Engineer: The target is an NYN domain-containing protein from the Microgenomates group, possibly just one domain of it: MKLTRDQVKQVAKEEFHLNLKGQTAVFIDAANLELSAKDLGFKVDYKNLSEWLNNQVKIVFLGFYTARFDTKEHDGFLTLLKRTGYKLITKHLKLIKNRKDGGHLRKANFDVEIAVDVIKRLDVFDNCILFSGDSDFHYLINELKRVGKTVVVASLKYHVAKELVESSDFYLDLRKIRSKIQRSEKKA

The starting binder is a nanobody: QVQLVESGGGLVQPGGSLRLSCAASGFTFSKSLMIWVRQAPGKGPEWIAYIFGRLSGLRDDSTKGRFTISRDNAKNTLYLQMTSLKPEDTALYYCARKPITRGGPTYRGPGTQVTVSS

Predicted structure:
Amino acid sequence: MKLTRDQVKQVAKEEFHLNLKGQTAVFIDAANLELSAKDLGFKVDYKNLSEWLNNQVKIVFLGFYTARFDTKEHDGFLTLLKRTGYKLITKHLKLIKNRKDGGHLRKANFDVEIAVDVIKRLDVFDNCILFSGDSDFHYLINELKRVGKTVVVASLKYHVAKELVESSDFYLDLRKIRSKIQRSEKKA
Amino acid sequence: QVQLVESGGGLVQPGGSLRLSCAASGFTFSKSLMIWVRQAPGKGPEWIAYIFGRLSGLRDDSTKGRFTISRDNAKNTLYLQMTSLKPEDTALYYCARKPITRGGPTYRGPGTQVTVSS
Repeated sequence: MKLTRDQVKQVAKEEFHLNLKGQTAVFIDAANLELSAKDLGFKVDYKNLSEWLNNQVKIVFLGFYTARFDTKEHDGFLTLLKRTGYKLITKHLKLIKNRKDGGHLRKANFDVEIAVDVIKRLDVFDNCILFSGDSDFHYLINELKRVGKTVVVASLKYHVAKELVESSDFYLDLRKIRSKIQRSEKKA
Repeated sequence: QVQLVESGGGLVQPGGSLRLSCAASGFTFSKSLMIWVRQAPGKGPEWIAYIFGRLSGLRDDSTKGRFTISRDNAKNTLYLQMTSLKPEDTALYYCARKPITRGGPTYRGPGTQVTVSS
């Protein structure tokens, strides 16, 4: 079942486009996106992601929800994100109760923060792009659609809850935009 | 004509409870984004809770576990149940209907005073 070299090149050239009119608010659960990218075998270049999103839609909010810990490397990363145009929403998480593997911060849960931030901005956007597959957003999506908002769920098929896909107006499989948002091989 | 009228405030001792009500008319209450806002003397307004369709939540961890927002669509009434009240909860509390479309107006009530003092 292998594609020929020319077929691989042709498939890689296909462009995915969002055809959304009006203003768009974007909400990114970093842990969800990064887990999906890792499972696909790539790392996200957040400058590339911002550029791709801005080419697709008119952004009025670009929220990035991520755990924060106190290292110079992480502070530098967050500073780069802010300069790129991301609005950062962070939580300090203490060392989790890790029973088996080396202790690291557990995945931060931003479901409440994202929902509040969406609700606060209902009067500034027509479209919502949610980078998360968490089924807890099912009711939020239904309420958004009921009041005339368009909802896009961006996730990996195997990580997204069925209810979330069925509730959204559009499902964006991250595989379709990988080539646009992945980190360059020549960069670290 | 949109009208919002709050009630249920008053003087209460620390640790006490109050239930605030907001009577609404002139709009489709069940489909609206409704919030509670409080404003302490000399401070800016603080958005503390929302309800939107079947969703509700608190804005701020300082009121989590002590405050609950709810509504009765049959009575067009919004509620804020407050328990374990502290002196720092002293404020004018008002409800508001937030717009869900660009350019829409915000409507608020005149508020009800809550004073927590021994």

Where do they meet?

Analyst: Mainly on target helices, where A115, V116, I119, Y139, L140 and V147 offer a hydrophobic surface alongside charged K120, E143 and R146. Target loops add L122 through D126 and K149, and a strand adds Q23. The binder covers the helices largely with CDR2 and reaches the loops with CDR3. Numbering runs sequentially along each chain, without an antibody scheme. Every structure and binding effect we discuss is computed rather than measured.

Engineer: What happens with G53→K and R54→Y in CDR2, plus P99→R in CDR3?

Analyst: That mutant scores far below the starting design, our incumbent. Originally, binder G53 and R54 skim the helix around target E143, while P99 rests against target D123. Afterwards there is no reliable placement for the binder, and the blame cannot be divided among the changes.

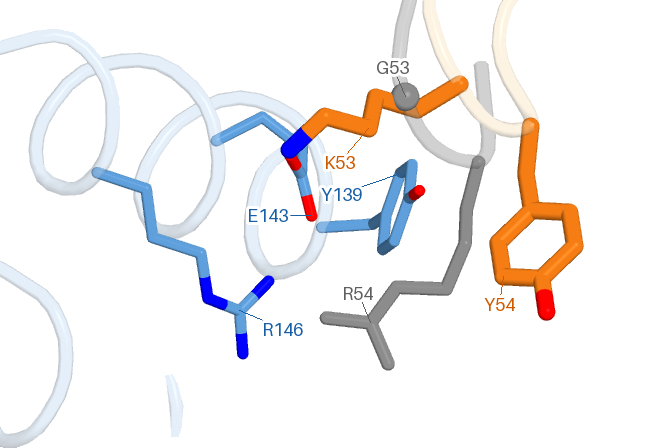
G53→K and R54→Y near target Y139, E143 and R146, with old side chains gray, new ones orange and target residues blue. The close-ups each come from a single predicted structure, whose polar contacts are dashed; some don't hold up in repeat predictions, and the text doesn't count them.

Engineer: And P99→L alone?

Analyst: It is predicted to bind far worse. Leucine only grazes target D123, where proline sits against it. Binder K98 gains a salt bridge to D123, but that evidently does not compensate. A bulkier residue may disturb how CDR3 lies.

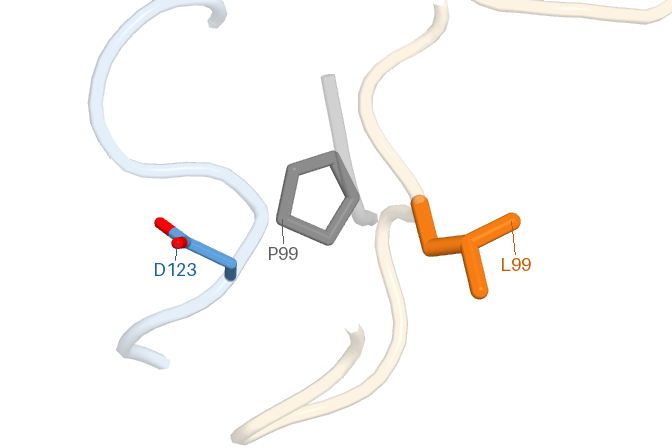
P99→L beside target D123.

Engineer: How about F52→Y with G53→E, both in CDR2?

Analyst: Computed binding goes down sharply. Binder F52 lies among target I119, L122, E143 and V147, and the mutant has no dependable bound structure. A hydroxyl may be costly in that mostly nonpolar setting, or the new glutamate may repel E143; this pair cannot separate the two.

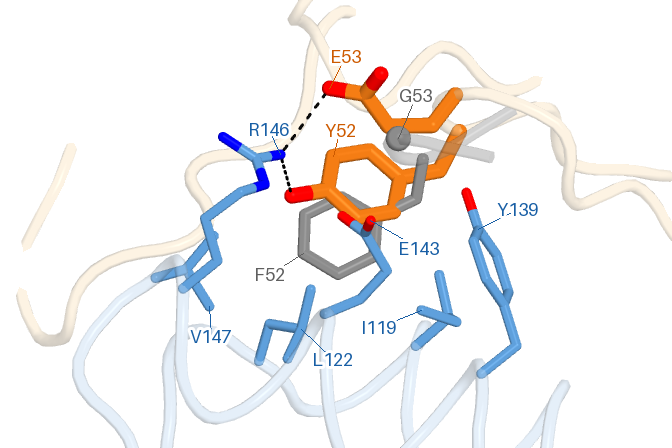
F52→Y and G53→E with target I119, L122, E143 and V147.

Engineer: What about F52→S together with I100→H in CDR3?

Analyst: The pair is expected to reduce affinity greatly. In the incumbent, F52 and I100 both press on target L122 and V147. Polar replacements plausibly strip away that shared hydrophobic cover, though the mutant's position is too uncertain to show it.

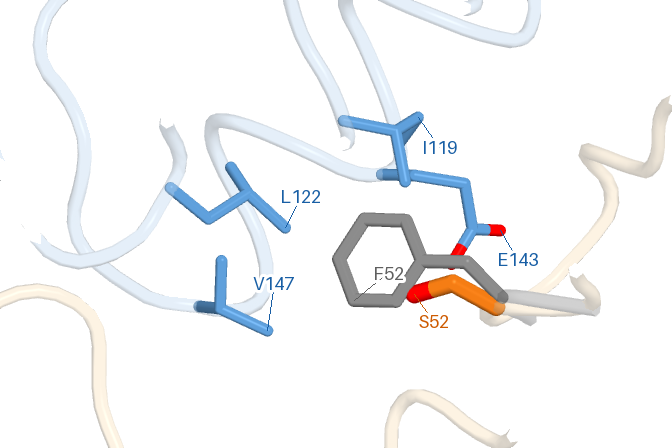
F52→S, with the mutant laid onto the earlier design's pose, near target I119, L122, E143 and V147.

Engineer: Suppose CDR3 takes I100→R and G103→H.

Analyst: This scores far below the incumbent, with no convincing docking. Besides its hydrophobic contacts, binder I100 makes a backbone hydrogen bond to target K149, while G103 brushes target D123. Charge against L122 and V147 could be unfavorable, as could losing a flexible glycine.

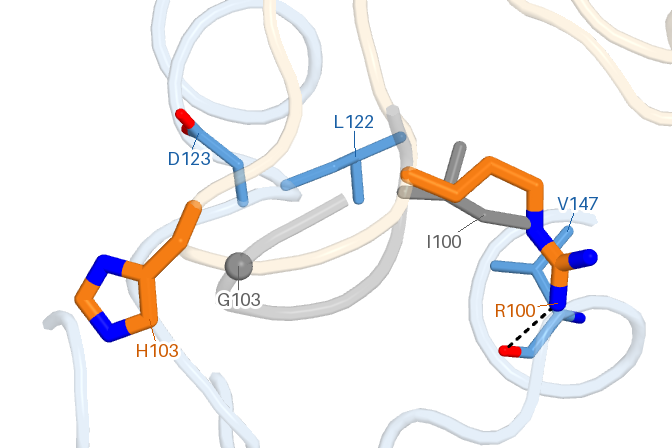
I100→R and G103→H near target L122, D123 and V147.

Engineer: What do L33→Y in CDR1 and I100→L do?

Analyst: They are predicted to weaken binding severely. Binder L33 originally leans on target I119, and I100 on L122 and V147; the new contacts cannot be trusted. Tyrosine may be too large, or leucine's different branching may fit poorly.

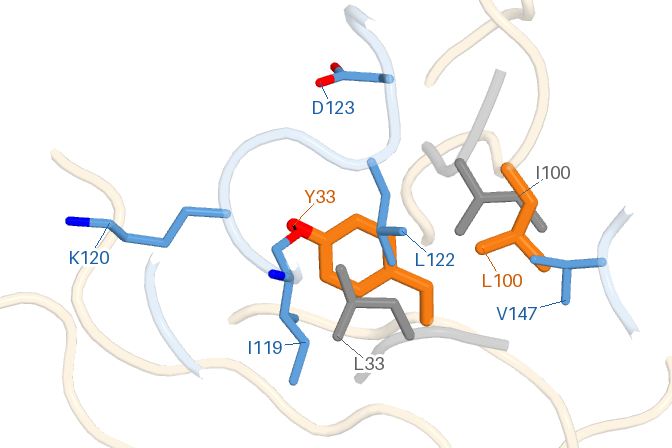
L33→Y and I100→L near target I119, L122 and V147.

Engineer: And L55→Y in CDR2 with I100→V?

Analyst: This mutant is predicted to bind better and becomes the incumbent. Binder Y55 keeps leucine's contacts with target Y139 and L140, trades E143 for A115 and I119, and hydrogen-bonds to the L140 backbone. V100 preserves isoleucine's contacts. Backbone hydrogen bonds also appear from binder R54 to target Y139 and binder G103 to target D123, while binder R102 loses its hydrogen bond to Q23. Tyrosine's reach across both helices is the likelier explanation, but the changes arrive together.

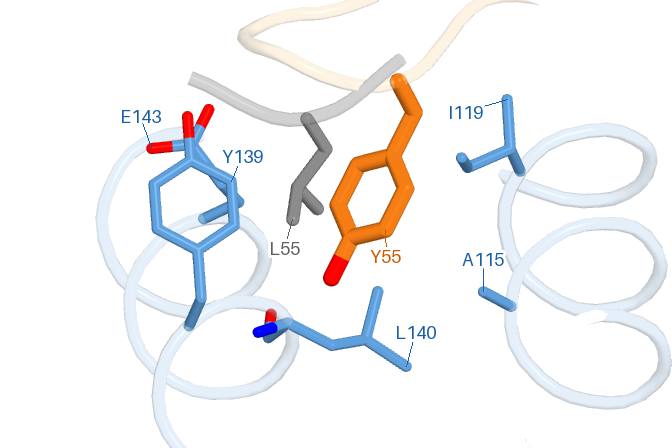
L55→Y among target A115, I119, Y139, L140 and E143.

Engineer: From there, what does V100→Y do?

Analyst: Computed binding goes down, so valine stays. Tyrosine still meets target L122 and V147 and keeps the backbone bond to K149. The contacts do not explain the drop; perhaps a compact side chain fits more comfortably.

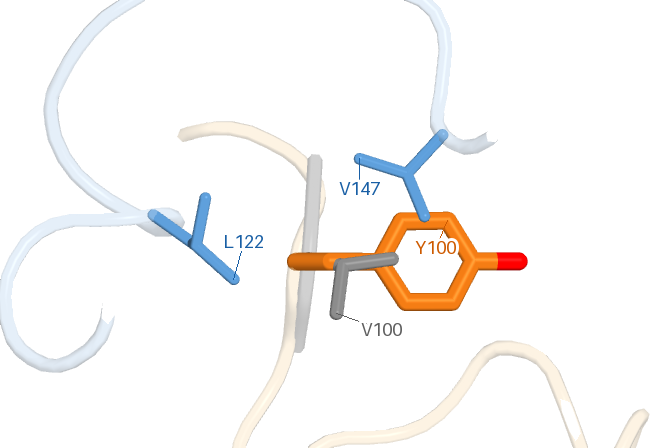
V100→Y against target L122 and V147.

Engineer: And R54→K?

Analyst: It scores level with the incumbent and is not kept. Either residue lies against target Y139 and makes a backbone hydrogen bond to it, consistent with two long, positive side chains being interchangeable here.

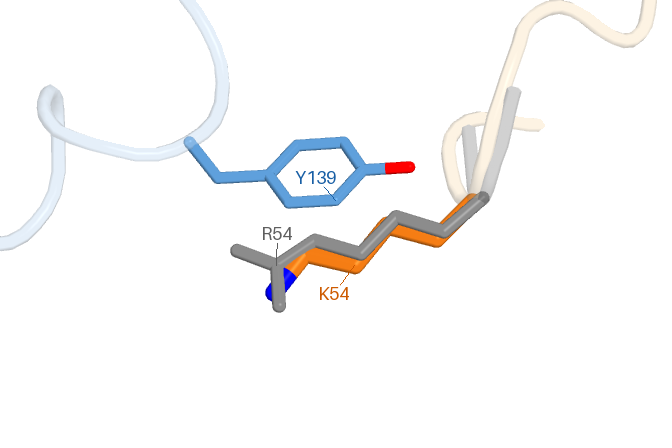
R54→K beside target Y139.

Engineer: What if R54→K comes with F52→W and, in CDR3, T106→E?

Analyst: The combination is expected to enhance affinity, and all three changes enter the incumbent. Binder W52 meets the same target I119, L122, E143 and V147 with a larger ring system. K54 keeps its hold on Y139, and position 106 has no persistent contact before or after. Binder K31 gains a backbone hydrogen bond to target R146, while the G103 bond to D123 goes. Since R54→K alone is neutral, fuller packing by tryptophan is a reasonable inference, though E106 could contribute.

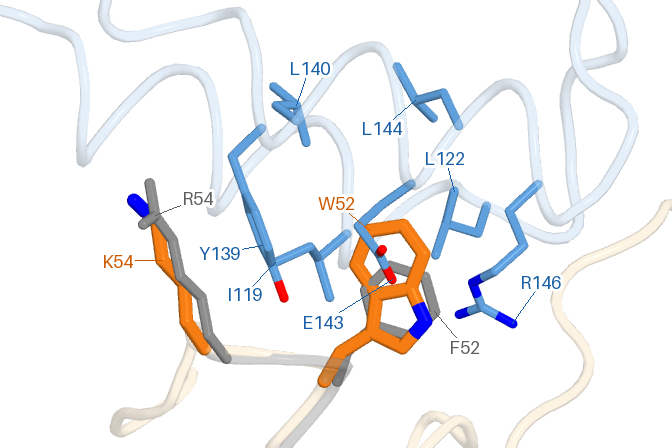
F52→W and R54→K near target I119, L122, Y139 and E143.

Engineer: How does R102→Q in CDR3 fare?

Analyst: It is predicted to bind worse. Arginine lies along target Q23, D123, V124 and D126, forming a salt bridge with D126. Glutamine hydrogen-bonds to Q23 and D126 and still touches V124, but neutral hydrogen bonds apparently cannot replace the charge pairing and broader contact. R102 stays.

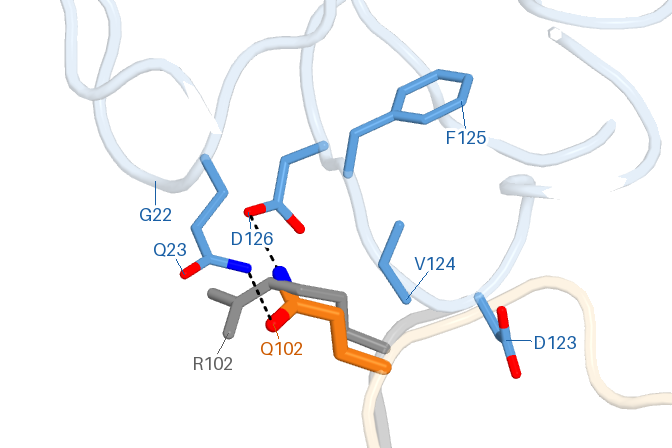
R102→Q near target Q23, D123, V124 and D126.

Engineer: What about the reversions K54→R and Y55→L?

Analyst: Together they score below the incumbent. Leucine gives up target A115, I119 and the hydrogen bond to L140, returning to E143. Binder K31 also leaves target R146, although G103 regains its bond to D123. Given the earlier tie at position 54, this points to the value of Y55.

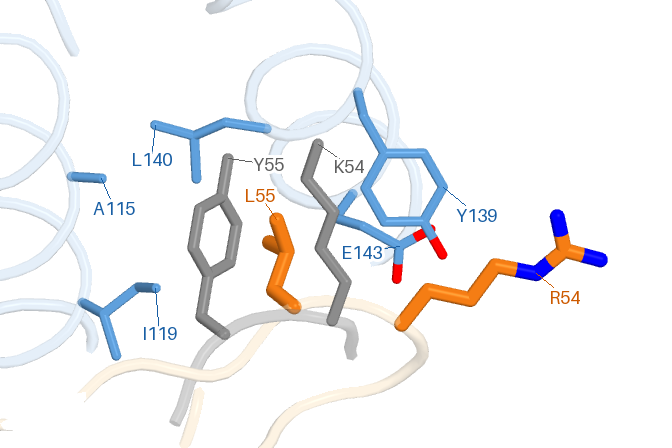
K54→R and Y55→L with target A115, I119, Y139, L140 and E143.

Engineer: And P99→A?

Analyst: Computed binding goes up, making this the incumbent. Where proline rests on target D123, alanine only brushes L122 and D123, and binder E106 now sits near the like-charged D123. Those contacts do not explain a gain. Since leucine fares so poorly here, a small residue free of proline's backbone constraint may let CDR3 settle better.

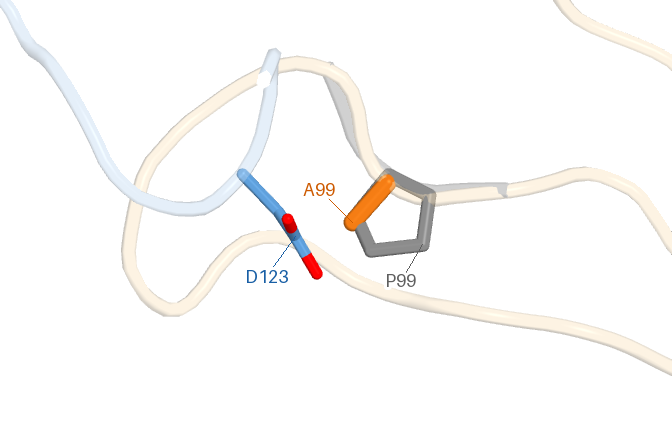
P99→A beside target D123.

Engineer: What does G53→F do?

Analyst: It is predicted to weaken binding greatly. Phenylalanine presses on target Y139 and E143, which glycine hardly reaches, and binder Y55 picks up a hydrogen bond to the L140 backbone that the incumbent now lacks. However, binder K31 and K54 lose their backbone bonds to target R146 and Y139, and binder R59 leaves target K120. The added bulk seems to displace its neighbors.

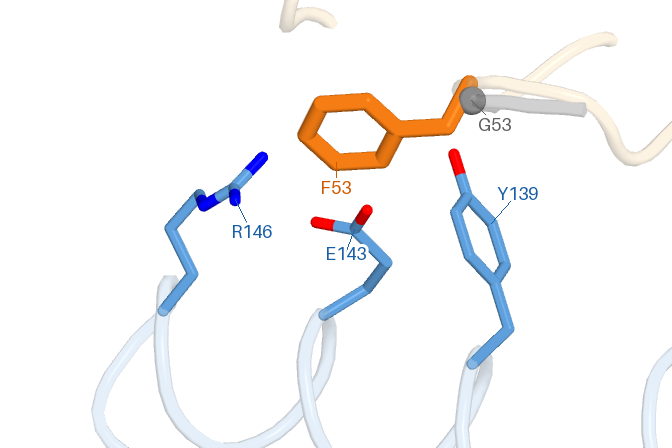
G53→F near target Y139, E143 and R146.

Engineer: How about L33→I with Y50→R in CDR2?

Analyst: That mutant scores far below the incumbent and finds no credible binding position. Binder L33 and Y50 both cover target I119, with Y50 also on V116. Arginine probably suits this nonpolar patch poorly, though the altered branching at 33 may matter too.

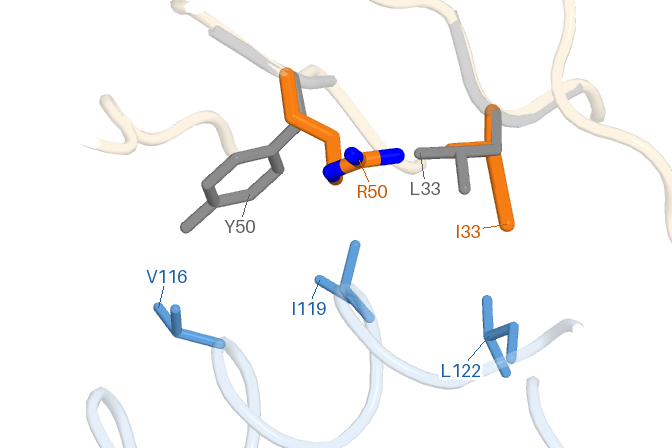
L33→I and Y50→R, with the mutant laid onto the earlier design's pose, near target V116, I119 and L122.

Engineer: Suppose W52→F is paired with Y55→L.

Analyst: Expected affinity falls a long way. Phenylalanine keeps tryptophan's partners, but leucine again loses target A115 and I119. Binder R59 also slips off target K120, and R102 off F125 and D126. The drop exceeds that of the earlier mutant containing Y55→L, which hints that W52 matters, although the backgrounds differ.

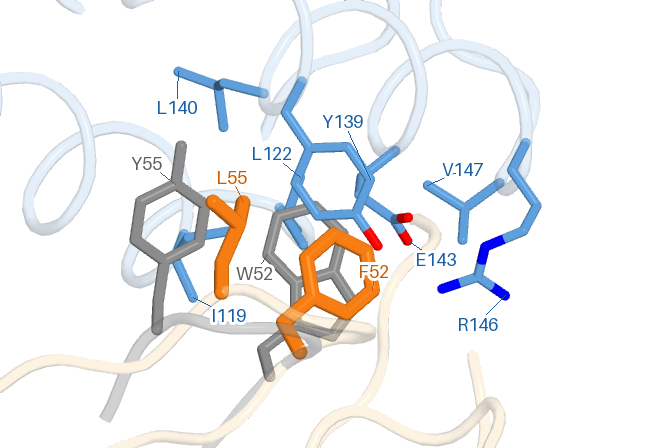
W52→F and Y55→L among target I119, L122, Y139, L140, E143 and V147.

Engineer: And W52→V by itself?

Analyst: It is predicted to bind far worse. Tryptophan spans target I119, L122, E143 and V147, whereas valine leaves the binder without a well-defined placement. Hydrophobicity alone seems insufficient; the position probably needs a broad ring.

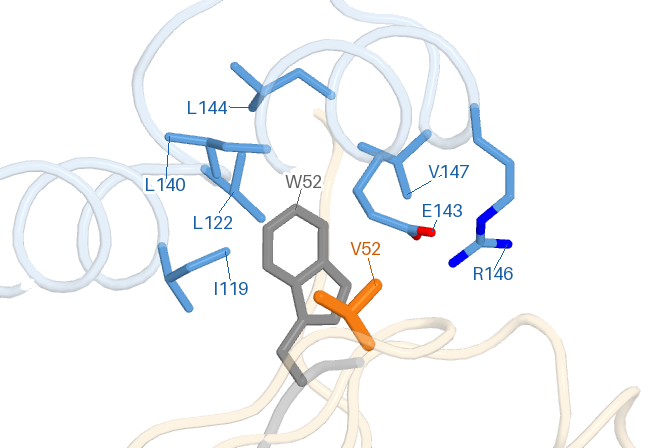
W52→V near target I119, L122, E143 and V147.

Engineer: What about Y55→D with V100→E?

Analyst: Computed binding drops steeply. Binder D55 retains only target Y139, and E100 only V147, without the backbone bond to K149. Binder W52 gains target L140, but K54 loses its bond to Y139, R59 its contact with K120, and K98 its salt bridge to D123. Carboxylates are probably costly to bury against these hydrophobic surfaces, though neither change is isolated.

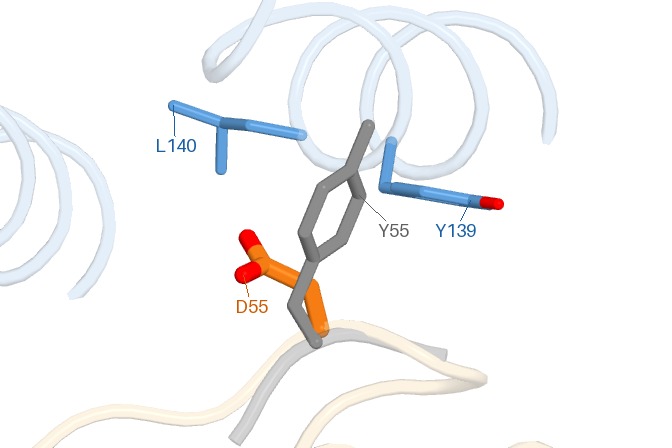
Y55→D, with the old binder laid onto the new pose, beside target Y139 and L140.

Engineer: Which design comes out best overall?

Analyst: The one carrying F52→W, R54→K, L55→Y, P99→A, I100→V and T106→E. It is predicted to bind far better than the start, with a confidently modelled interface. Its sequence is: QVQLVESGGGLVQPGGSLRLSCAASGFTFSKSLMIWVRQAPGKGPEWIAYIWGKYSGLRDDSTKGRFTISRDNAKNTLYLQMTSLKPEDTALYYCARKAVTRGGPEYRGPGTQVTVSS

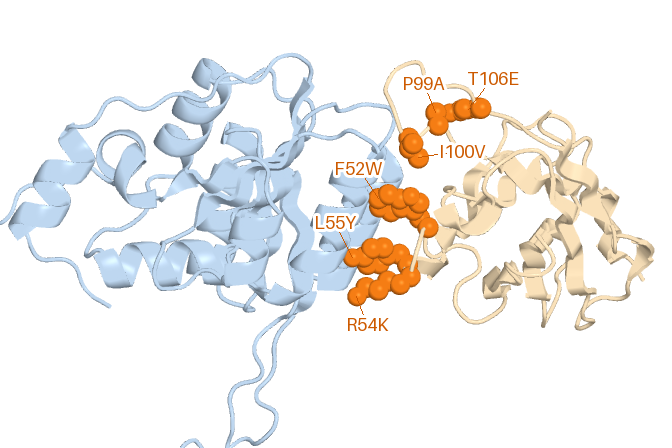
The whole final complex, with the target pale blue, the binder pale orange and side chains that differ from the start as orange spheres.

Engineer: So what does this target want from a binder?

Analyst: The predictions favor broad aromatics at binder positions 52 and 55: tryptophan over target I119, L122 and V147, and tyrosine reaching from Y139 and L140 to A115. Binder L33 and Y50 complete the cover of I119, while compact, hydrophobic V100 meets L122 and V147 and bonds through its backbone to K149. Around that core, opposite charges pair binder R102 with target D126, K98 with D123, and framework D60 with K120, though only R102 is tested directly. Position 54 accepts lysine or arginine.

They also favor staying small, with glycine at 53 and alanine at 99. The things to avoid are bulk at those two positions, a small side chain at 52, loss of the positive charge at 102 and, judging from combined changes, charged residues at 50, 55 or 100, which face the target's hydrophobic surface.